Engineer: The target is a four helix bundle protein from Flavobacteriales: MGLVYDLNLWKEAHQLVLEVYKTVDKFPKSEIFALSSQMKRCAVSVTANIVEGYKKQTKAHQIHFYNISDTSLEELKYYFILSKDLNYITEEEYKILISKSEEVGKMITGYIKHIKSK

The starting design is an 87-residue minibinder: GELSAEERDRRLARGFARRWADMLTDQIAGLDDPRIRRFFEREREKFLEAFENEDLTLAAAKALERRFFRELARVHLDVLLDGEDDQ

Backbone model:
């Protein structure tokens, strides 16, 4: 897996980050230090750890950072469910966010499996 | 007493800036790439500076956040594209 794959993974994750940022901006001000903040933390962690993993020299280090990214992504998916249940996002917005996050998640776990198979 | 709308906005703005600085501190602890670390460190300083600005508005604090996300993309691409091939 080379630069092209990592650029595609990063690009998809970055688009998810931008969508999260846009989405939480409309949340109530009471969430600034709660849900809005946590969702942004998770989103930043997803992309930052993808880039860290790309530059690592060993399989163990790559897998470490990609696992952190994947964990952050799963936490973010939980926040999408919570946001829908609290009526902060519509069902349509929820479907888009979940679909993007699942696509990114498949790319991360596929890459981890690829690294482990070598 | 009860806070005016302007006083509530300033409190939210300072909290927003401080929350960002704390979040970036936590992220920095887990980062190894020096370019990404330096970027997060510089952004943390900007949010700490904003926290110290008693006239900070929530709109201004959110403007810092928007700049953070724009620059984040550039830094990530620089790291990804500046990767050497085998030699």
């Amino acid at each position: 897996m080379g630069l092209v794959y990592d650029l595609n993974l990063w690009k998809e994750a970055h688009q998810l980050v931008l969508e999260v940022y846009k989405t939480v901006d409309k949340f109530p001000k009471s969430e600034i230090f709660a849900l809005s903040s946590q969702m942004k933390r998770c989103a930043v962690s997803v992309t930052a750890n993808i880039v860290e993993g790309y530059k690592k020299q060993t399989k163990a280090h790559q897998i470490h950072f990609y696992n952190i990214s994947d964990t952050s992504l799963e936490e973010l998916k939980y926040y999408f469910i919570l946001s829908k249940d609290l009526n902060y996002i519509t069902e349509e917005e929820y479907k888009i966010l979940i679909s993007k996050s699942e696509e990114v998640g498949k790319m991360i776990t596929g890459y981890i499996k690829h690294i482990k198979s070598k | 007493g009860e806070l005016s709308a302007e006083e509530r906005d300033r409190r939210l703005a300072r909290g927003f800036a401080r929350r960002w600085a704390d979040m970036l501190t936590d992220q920095i602890a887990g980062l190894d790439d020096p370019r990404i670390r330096r970027f997060f460190e510089r952004e943390r300083e900007k949010f700490l500076e904003a926290f110290e600005n008693e006239d900070l508005t929530l709109a201004a604090a959110k403007a810092l956040e928007r700049r953070f996300f724009r620059e984040l993309a550039r830094v990530h691409l620089d790291v990804l594209l500046d990767g050497e091939d085998d030699q």

How does it sit?

Analyst: Every structure and binding outcome here comes from prediction, with nothing measured. The binder's third helix runs along the target from Ile32, past Tyr21 and Val44, to Trp10, Val51 and Leu7. Its first helix reaches target Phe33 and Arg41, its second touches target Val44 and Val51, and the loop between those two meets target Glu52.

Engineer: The first round mutates the binder with Leu31Pro/Asp82His. Is that stronger or weaker than the start?

Analyst: Weaker, as predicted. Leu31 in the loop rests against target Glu52, which proline only grazes. Position 82, in the third helix, has no lasting contact either way. Binder Phe40 and Phe68 also leave target Val44. A stiffer loop might shift the fit, but the two mutations can't be separated.

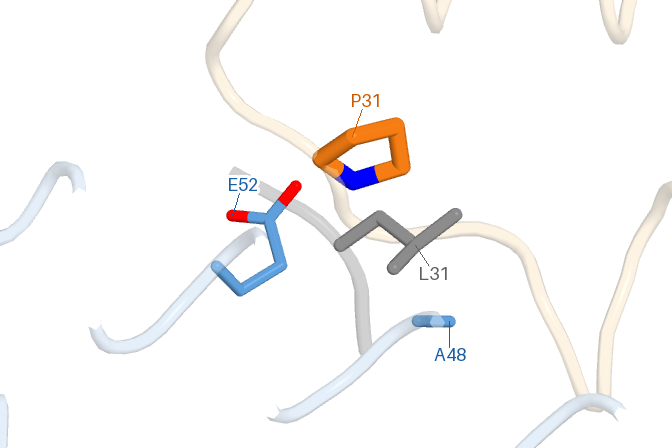
Leu31Pro beside target Ala48 and Glu52, with the old side chain gray, the new one orange and target residues blue. Dashes in these pictures mark polar contacts in a single prediction; some don't hold up in repeat predictions, and the text doesn't count them.

Engineer: How would you rate Leu58Val/Leu81Gln, at opposite ends of the third helix?

Analyst: Harmful, by the prediction. Leu58 covers target Ile32 and Leu81 covers target Leu7. The shorter valine and polar glutamine hold neither, and binder Leu12 picking up target Ile32 apparently doesn't compensate.

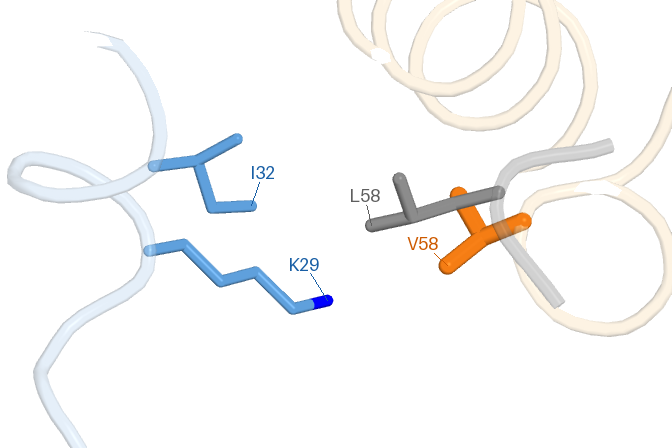
Leu58Val with target Lys29 and Ile32.

Engineer: What does Glu65Leu/Phe68Tyr, midway along that helix, do to the strength of the complex?

Analyst: It is expected to weaken it greatly. Glu65 lies against target Tyr21 and forms a salt bridge with target Lys40, while Phe68 touches target Val44. The variant has no reliable placement, so its contacts are unknown. Chemically, leucine gives up the charge pairing and tyrosine brings a hydroxyl to a nonpolar contact.

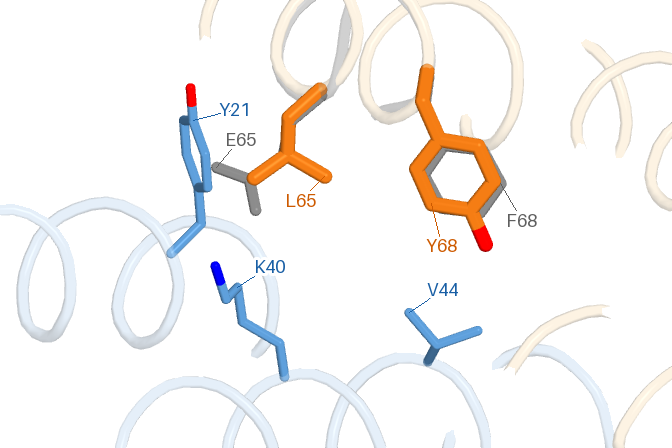
Glu65Leu/Phe68Tyr overlaid on the earlier pose, with target Tyr21, Lys40 and Val44.

Engineer: Is Leu58Arg/Glu65Ile a stronger or a weaker binder?

Analyst: Much weaker in the model, which finds no convincing arrangement. Arginine puts a charge where leucine met target Ile32, and isoleucine cannot pair with target Lys40. Either could be responsible.

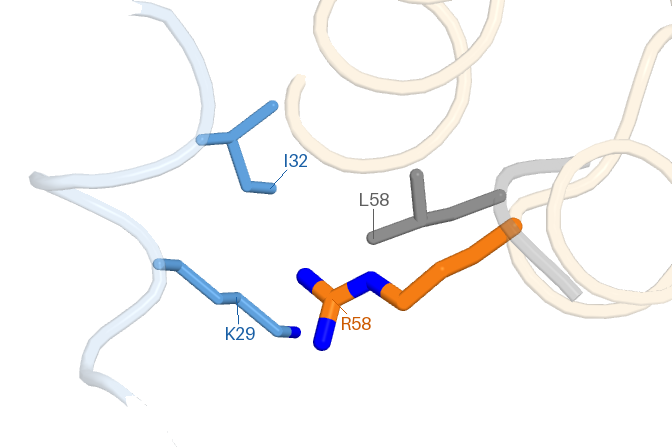
Leu58Arg superposed on the earlier pose, near target Lys29 and Ile32.

Engineer: Rate Glu65Lys/Phe69Leu.

Analyst: Very harmful, most likely; the predicted docking becomes uncertain. Lysine would face the like charge of target Lys40, and leucine offers less surface than Phe69, which spans target Val17, Tyr21 and Val44. Every replacement of Glu65 so far suggests its charge matters, though each comes with a second mutation.

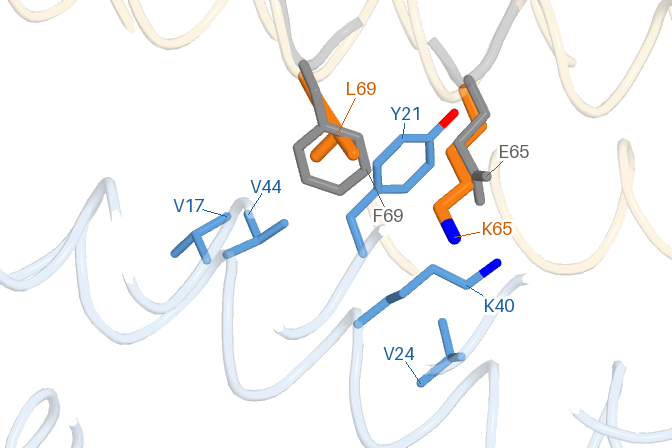
Glu65Lys/Phe69Leu overlaid on the earlier pose, with target Val17, Tyr21, Val24, Lys40 and Val44.

Engineer: How does Asp32Gly/Lys62Val affect the complex?

Analyst: It sharply weakens predicted binding, leaving no dependable pose. Asp32 in the loop makes a backbone hydrogen bond to target Glu52, despite their like charges, and a salt bridge to target Lys56. Lys62 in the third helix pairs with target Asp25. Neither replacement can form a salt bridge, and glycine may also loosen the loop.

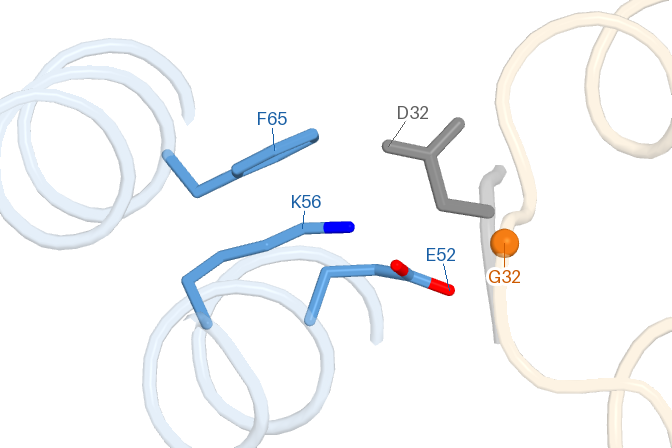
Asp32Gly with target Glu52, Lys56 and Phe65.

Engineer: Stronger or weaker with Ala73Pro/Asp78Ser, both in the third helix?

Analyst: Stronger, the prediction says, so this becomes the incumbent. Proline touches target Trp10 and His14 just as alanine does, position 78 stays clear of the target, and binder Arg66 slips off target Tyr21. These contacts don't explain the gain, and proline usually strains a helix.

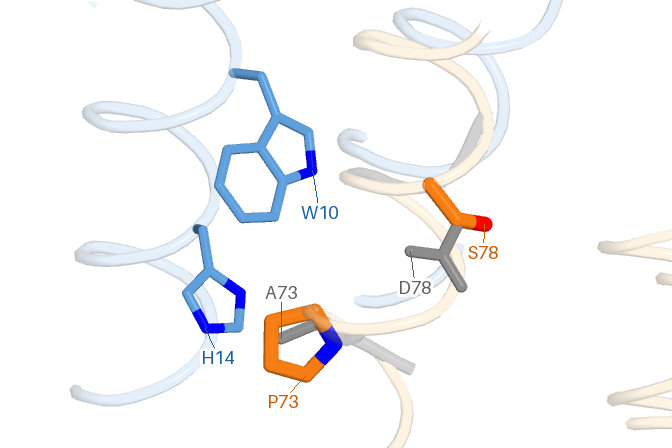
Ala73Pro/Asp78Ser with target Trp10 and His14.

Engineer: How do you rate adding Leu31Phe in the loop?

Analyst: Beneficial in the model, and it is carried forward. Phenylalanine keeps leucine's contact with target Glu52 and extends to target Ala48. Binder His76 also gains target Ala48, and binder Phe69 gains target Lys40. The ring plausibly fills space left open beside that small alanine.

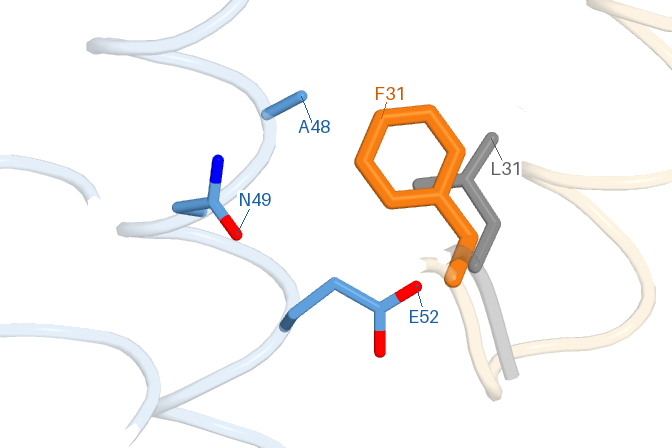
Leu31Phe with target Ala48, Asn49 and Glu52.

Engineer: What does His76Glu, in the third helix, do to binding strength?

Analyst: It is predicted to cut it severely. His76 hydrogen bonds to target Trp10 and nestles among target Thr47, Ala48 and Val51. With glutamate the binder has no trustworthy position, so contacts can't show why. A charge in such a sheltered spot may be costly unless its partners line up.

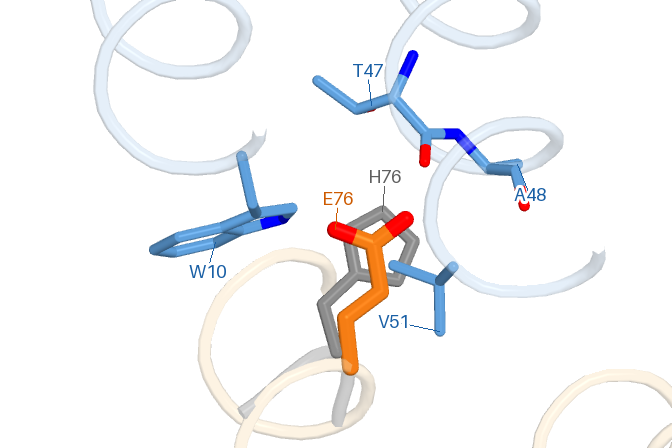
His76Glu superposed on the earlier pose, with target Trp10, Thr47, Ala48 and Val51.

Engineer: And His76Asn, stronger or weaker than the incumbent?

Analyst: Weaker, by the computation. Asparagine still touches target Trp10 and Val51, but loses the hydrogen bond and its reach to target Thr47 and Ala48. It may be too short for the site.

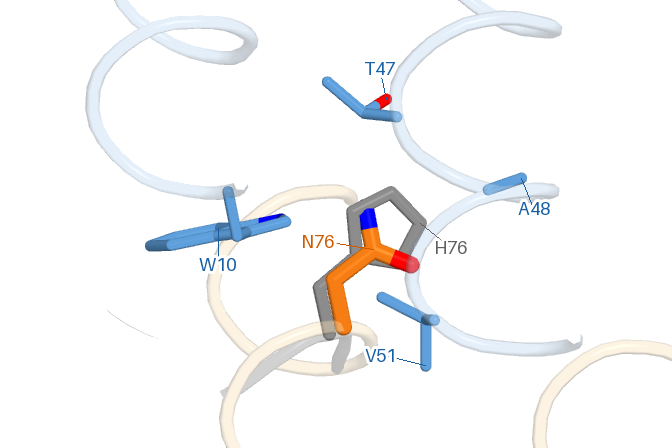
His76Asn with target Trp10, Thr47, Ala48 and Val51.

Engineer: Rate Val79Asn/Glu84Thr, late in the same helix.

Analyst: The prediction is strongly unfavorable. Val79 leans on target Val51 and Lys55. Asparagine keeps the former but meets the lysine through a backbone hydrogen bond instead. Threonine drops Glu84's contact with target Leu3, and binder His76 loses its hydrogen bond to target Trp10. The new bond seems poor payment for those losses.

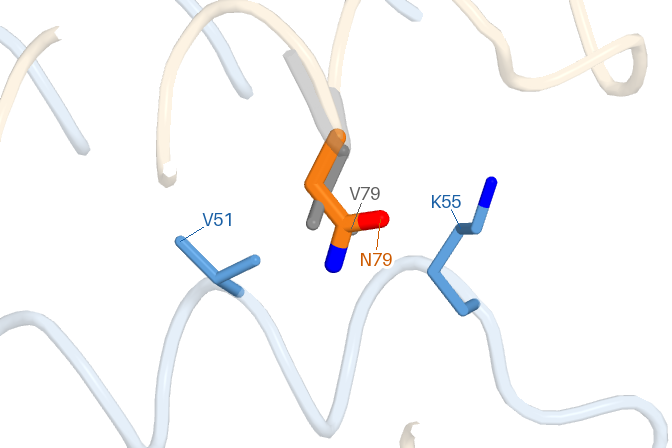
Val79Asn with target Val51 and Lys55.

Engineer: What does Phe31Trp do to the complex?

Analyst: It weakens it substantially in the model. Tryptophan retains target Ala48 and Glu52 and adds Asn49, while binder Glu84 leaves target Leu3. The contacts don't account for so large a drop; perhaps the bigger ring fits the loop awkwardly.

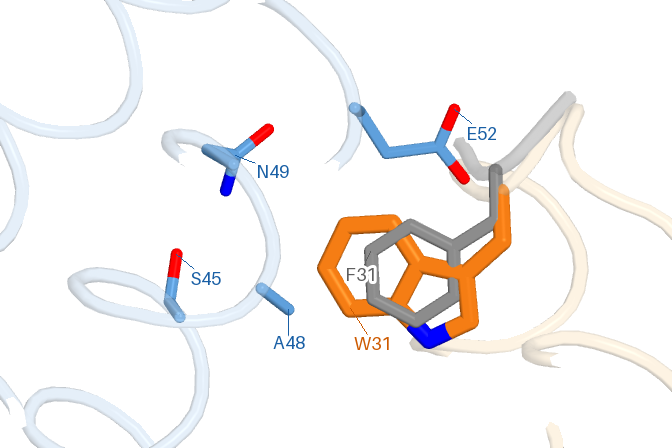
Phe31Trp with target Ser45, Ala48, Asn49 and Glu52.

Engineer: Does Arg19Tyr/Lys62Tyr bind more strongly or more weakly?

Analyst: More weakly, as computed. In the first helix, tyrosine keeps Arg19's contact with target Phe33 and adds Ser37. Tyr62 gives up the salt bridge to target Asp25 and only brushes target Ile32. Binder Leu12 trades target Phe33 for Ile32, and binder Asp9 pairs with target Lys29. The cost can't be assigned to either tyrosine.

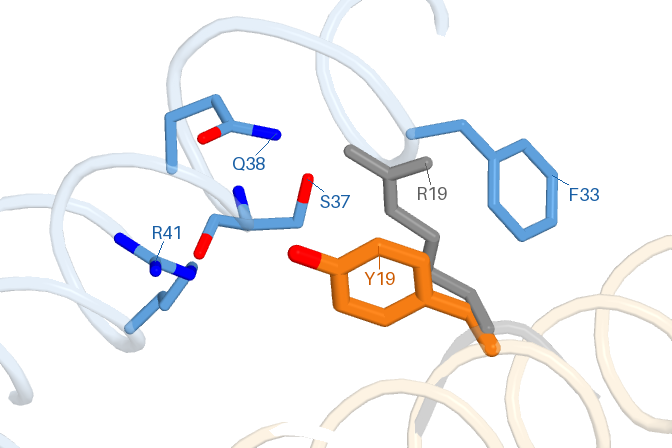
Arg19Tyr with target Phe33, Ser37, Gln38 and Arg41.

Engineer: How would you rate Gly15Glu/His76Glu, in the first and third helices?

Analyst: Beneficial, according to the prediction, and it becomes the incumbent. Gly15 hardly reaches target Phe33, whereas Glu15 lies against it, joined by binder Phe16. Glu76 hydrogen bonds to target Trp10 as histidine does, and also to target Thr47 and the Ala48 backbone. Binder Glu65 gains a hydrogen bond to target Tyr21, though binder Lys62 loses its salt bridge and binder Ile36 leaves the target.

His76Glu alone fares very badly on the same background, so Gly15Glu changes how it is tolerated. Replacing glycine may steady the first helix and help seat Glu76 among its partners, but Gly15Glu is never tested alone.

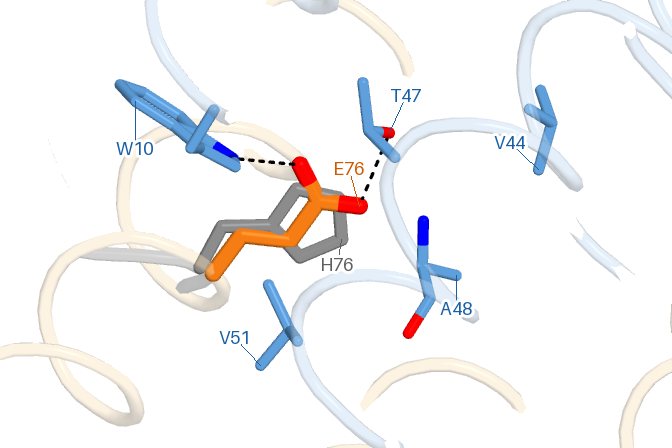
His76Glu with target Trp10, Val44, Thr47, Ala48 and Val51.

Engineer: What does Phe16Tyr/Asp86Glu do to the strength of binding?

Analyst: It is expected to lower it steeply. Phe16 in the first helix touches target Ile32 and Phe33, and tyrosine keeps only Ile32. Position 86, in the tail, makes no stable contact either way. Binder Met23 also leaves target Arg41, binder Asp32 leaves target Phe65, and binder Glu65's hydrogen bond to target Tyr21 goes. A hydroxyl at a greasy patch is the likelier cause, though it isn't isolated.

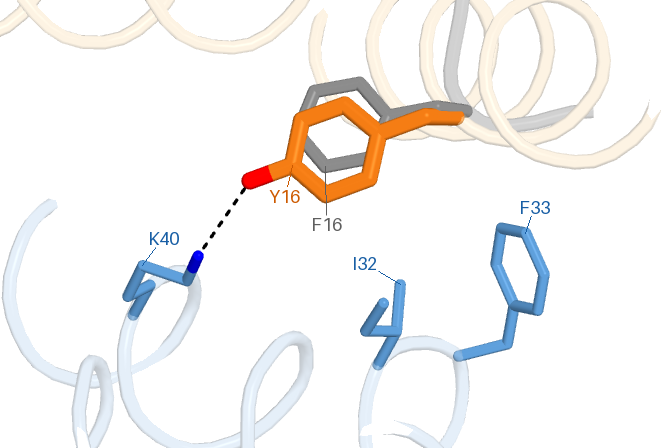
Phe16Tyr with target Ile32, Phe33 and Lys40.

Engineer: Stronger or weaker with Arg35Gln/Pro73Asn?

Analyst: Far weaker in the prediction, with no settled binding mode. Arg35 in the second helix only skims target Lys55, while Pro73 sits against target Trp10 and His14. Polar asparagine may suit those rings less than alanine or proline, but the glutamine could contribute.

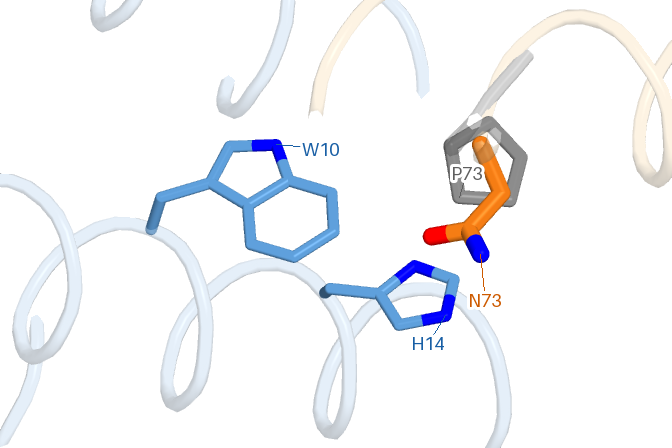
Pro73Asn overlaid on the earlier pose, with target Trp10 and His14.

Engineer: Rate Asp33Leu, in the loop.

Analyst: Neutral in the model, so the incumbent stays. The backbone hydrogen bond to target Glu52 survives, since it needs no particular side chain. Leucine adds contact with target Val51, Glu52 and Lys55, without an evident payoff.

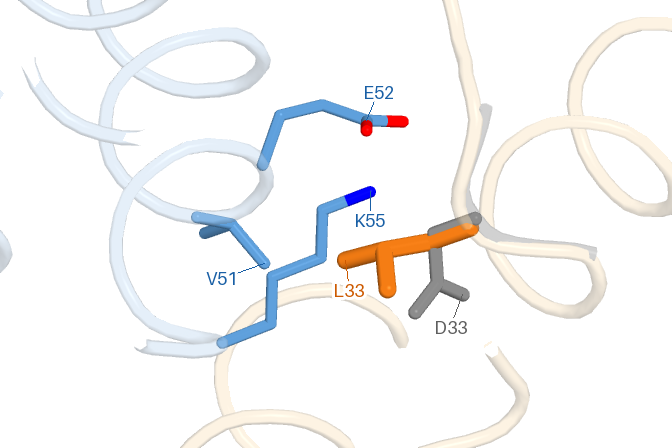
Asp33Leu with target Val51, Glu52 and Lys55.

Engineer: What does Arg66Glu, in the third helix, do to the complex?

Analyst: Nothing notable is predicted, and it isn't kept. Arg66 is again resting on target Tyr21 in the incumbent, and glutamate scarcely reaches it. Tolerating a charge reversal suggests this contact is peripheral.

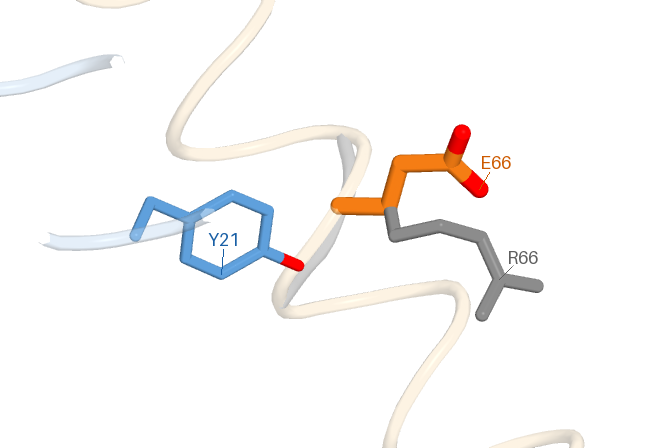
Arg66Glu with target Tyr21.

Engineer: Which design comes out best overall?

Analyst: The one carrying Gly15Glu/Leu31Phe/Ala73Pro/His76Glu/Asp78Ser. It is predicted to bind far better than the start, with a confidently modelled interface. Its sequence is: GELSAEERDRRLAREFARRWADMLTDQIAGFDDPRIRRFFEREREKFLEAFENEDLTLAAAKALERRFFRELPRVELSVLLDGEDDQ

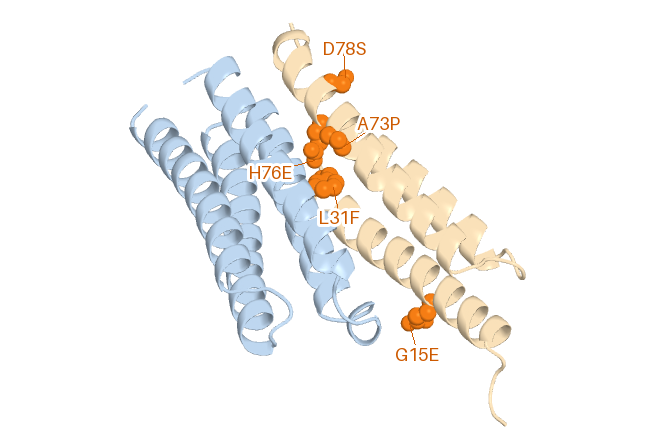
The final complex, with the target pale blue, the binder pale orange and side chains that differ from the start as orange spheres.

Engineer: So what does this target want from a binder?

Analyst: The predictions favor a largely nonpolar third helix with well-placed polar partners. Binder Phe68, Phe69 and Leu72 gather around target Val44, a compact nonpolar residue at 73 faces target Trp10 and His14, and binder Val79 and Leu80 cover target Val51. Glu65 supplies an acid for target Lys40. Position 76 favors a side chain that can hydrogen bond to target Trp10: histidine, or glutamate when accompanied by Glu15.

In the loop, phenylalanine at 31 does better beside target Ala48 than leucine or tryptophan, while binder residues 32 and 33 hold target Glu52 through backbone hydrogen bonds. In the first helix, Glu15 and Phe16 meet target Phe33. Positions 33 and 66 tolerate the substitutions tried.

The predictions argue against Glu76 alone, Asn76 and Trp31. Less certainly, because the evidence comes from paired mutations, they discourage removing the acid at 65, adding hydroxyls to Phe16 or Phe68, and making the nonpolar contacts at 58, 69, 73, 79 or 81 shorter or more polar.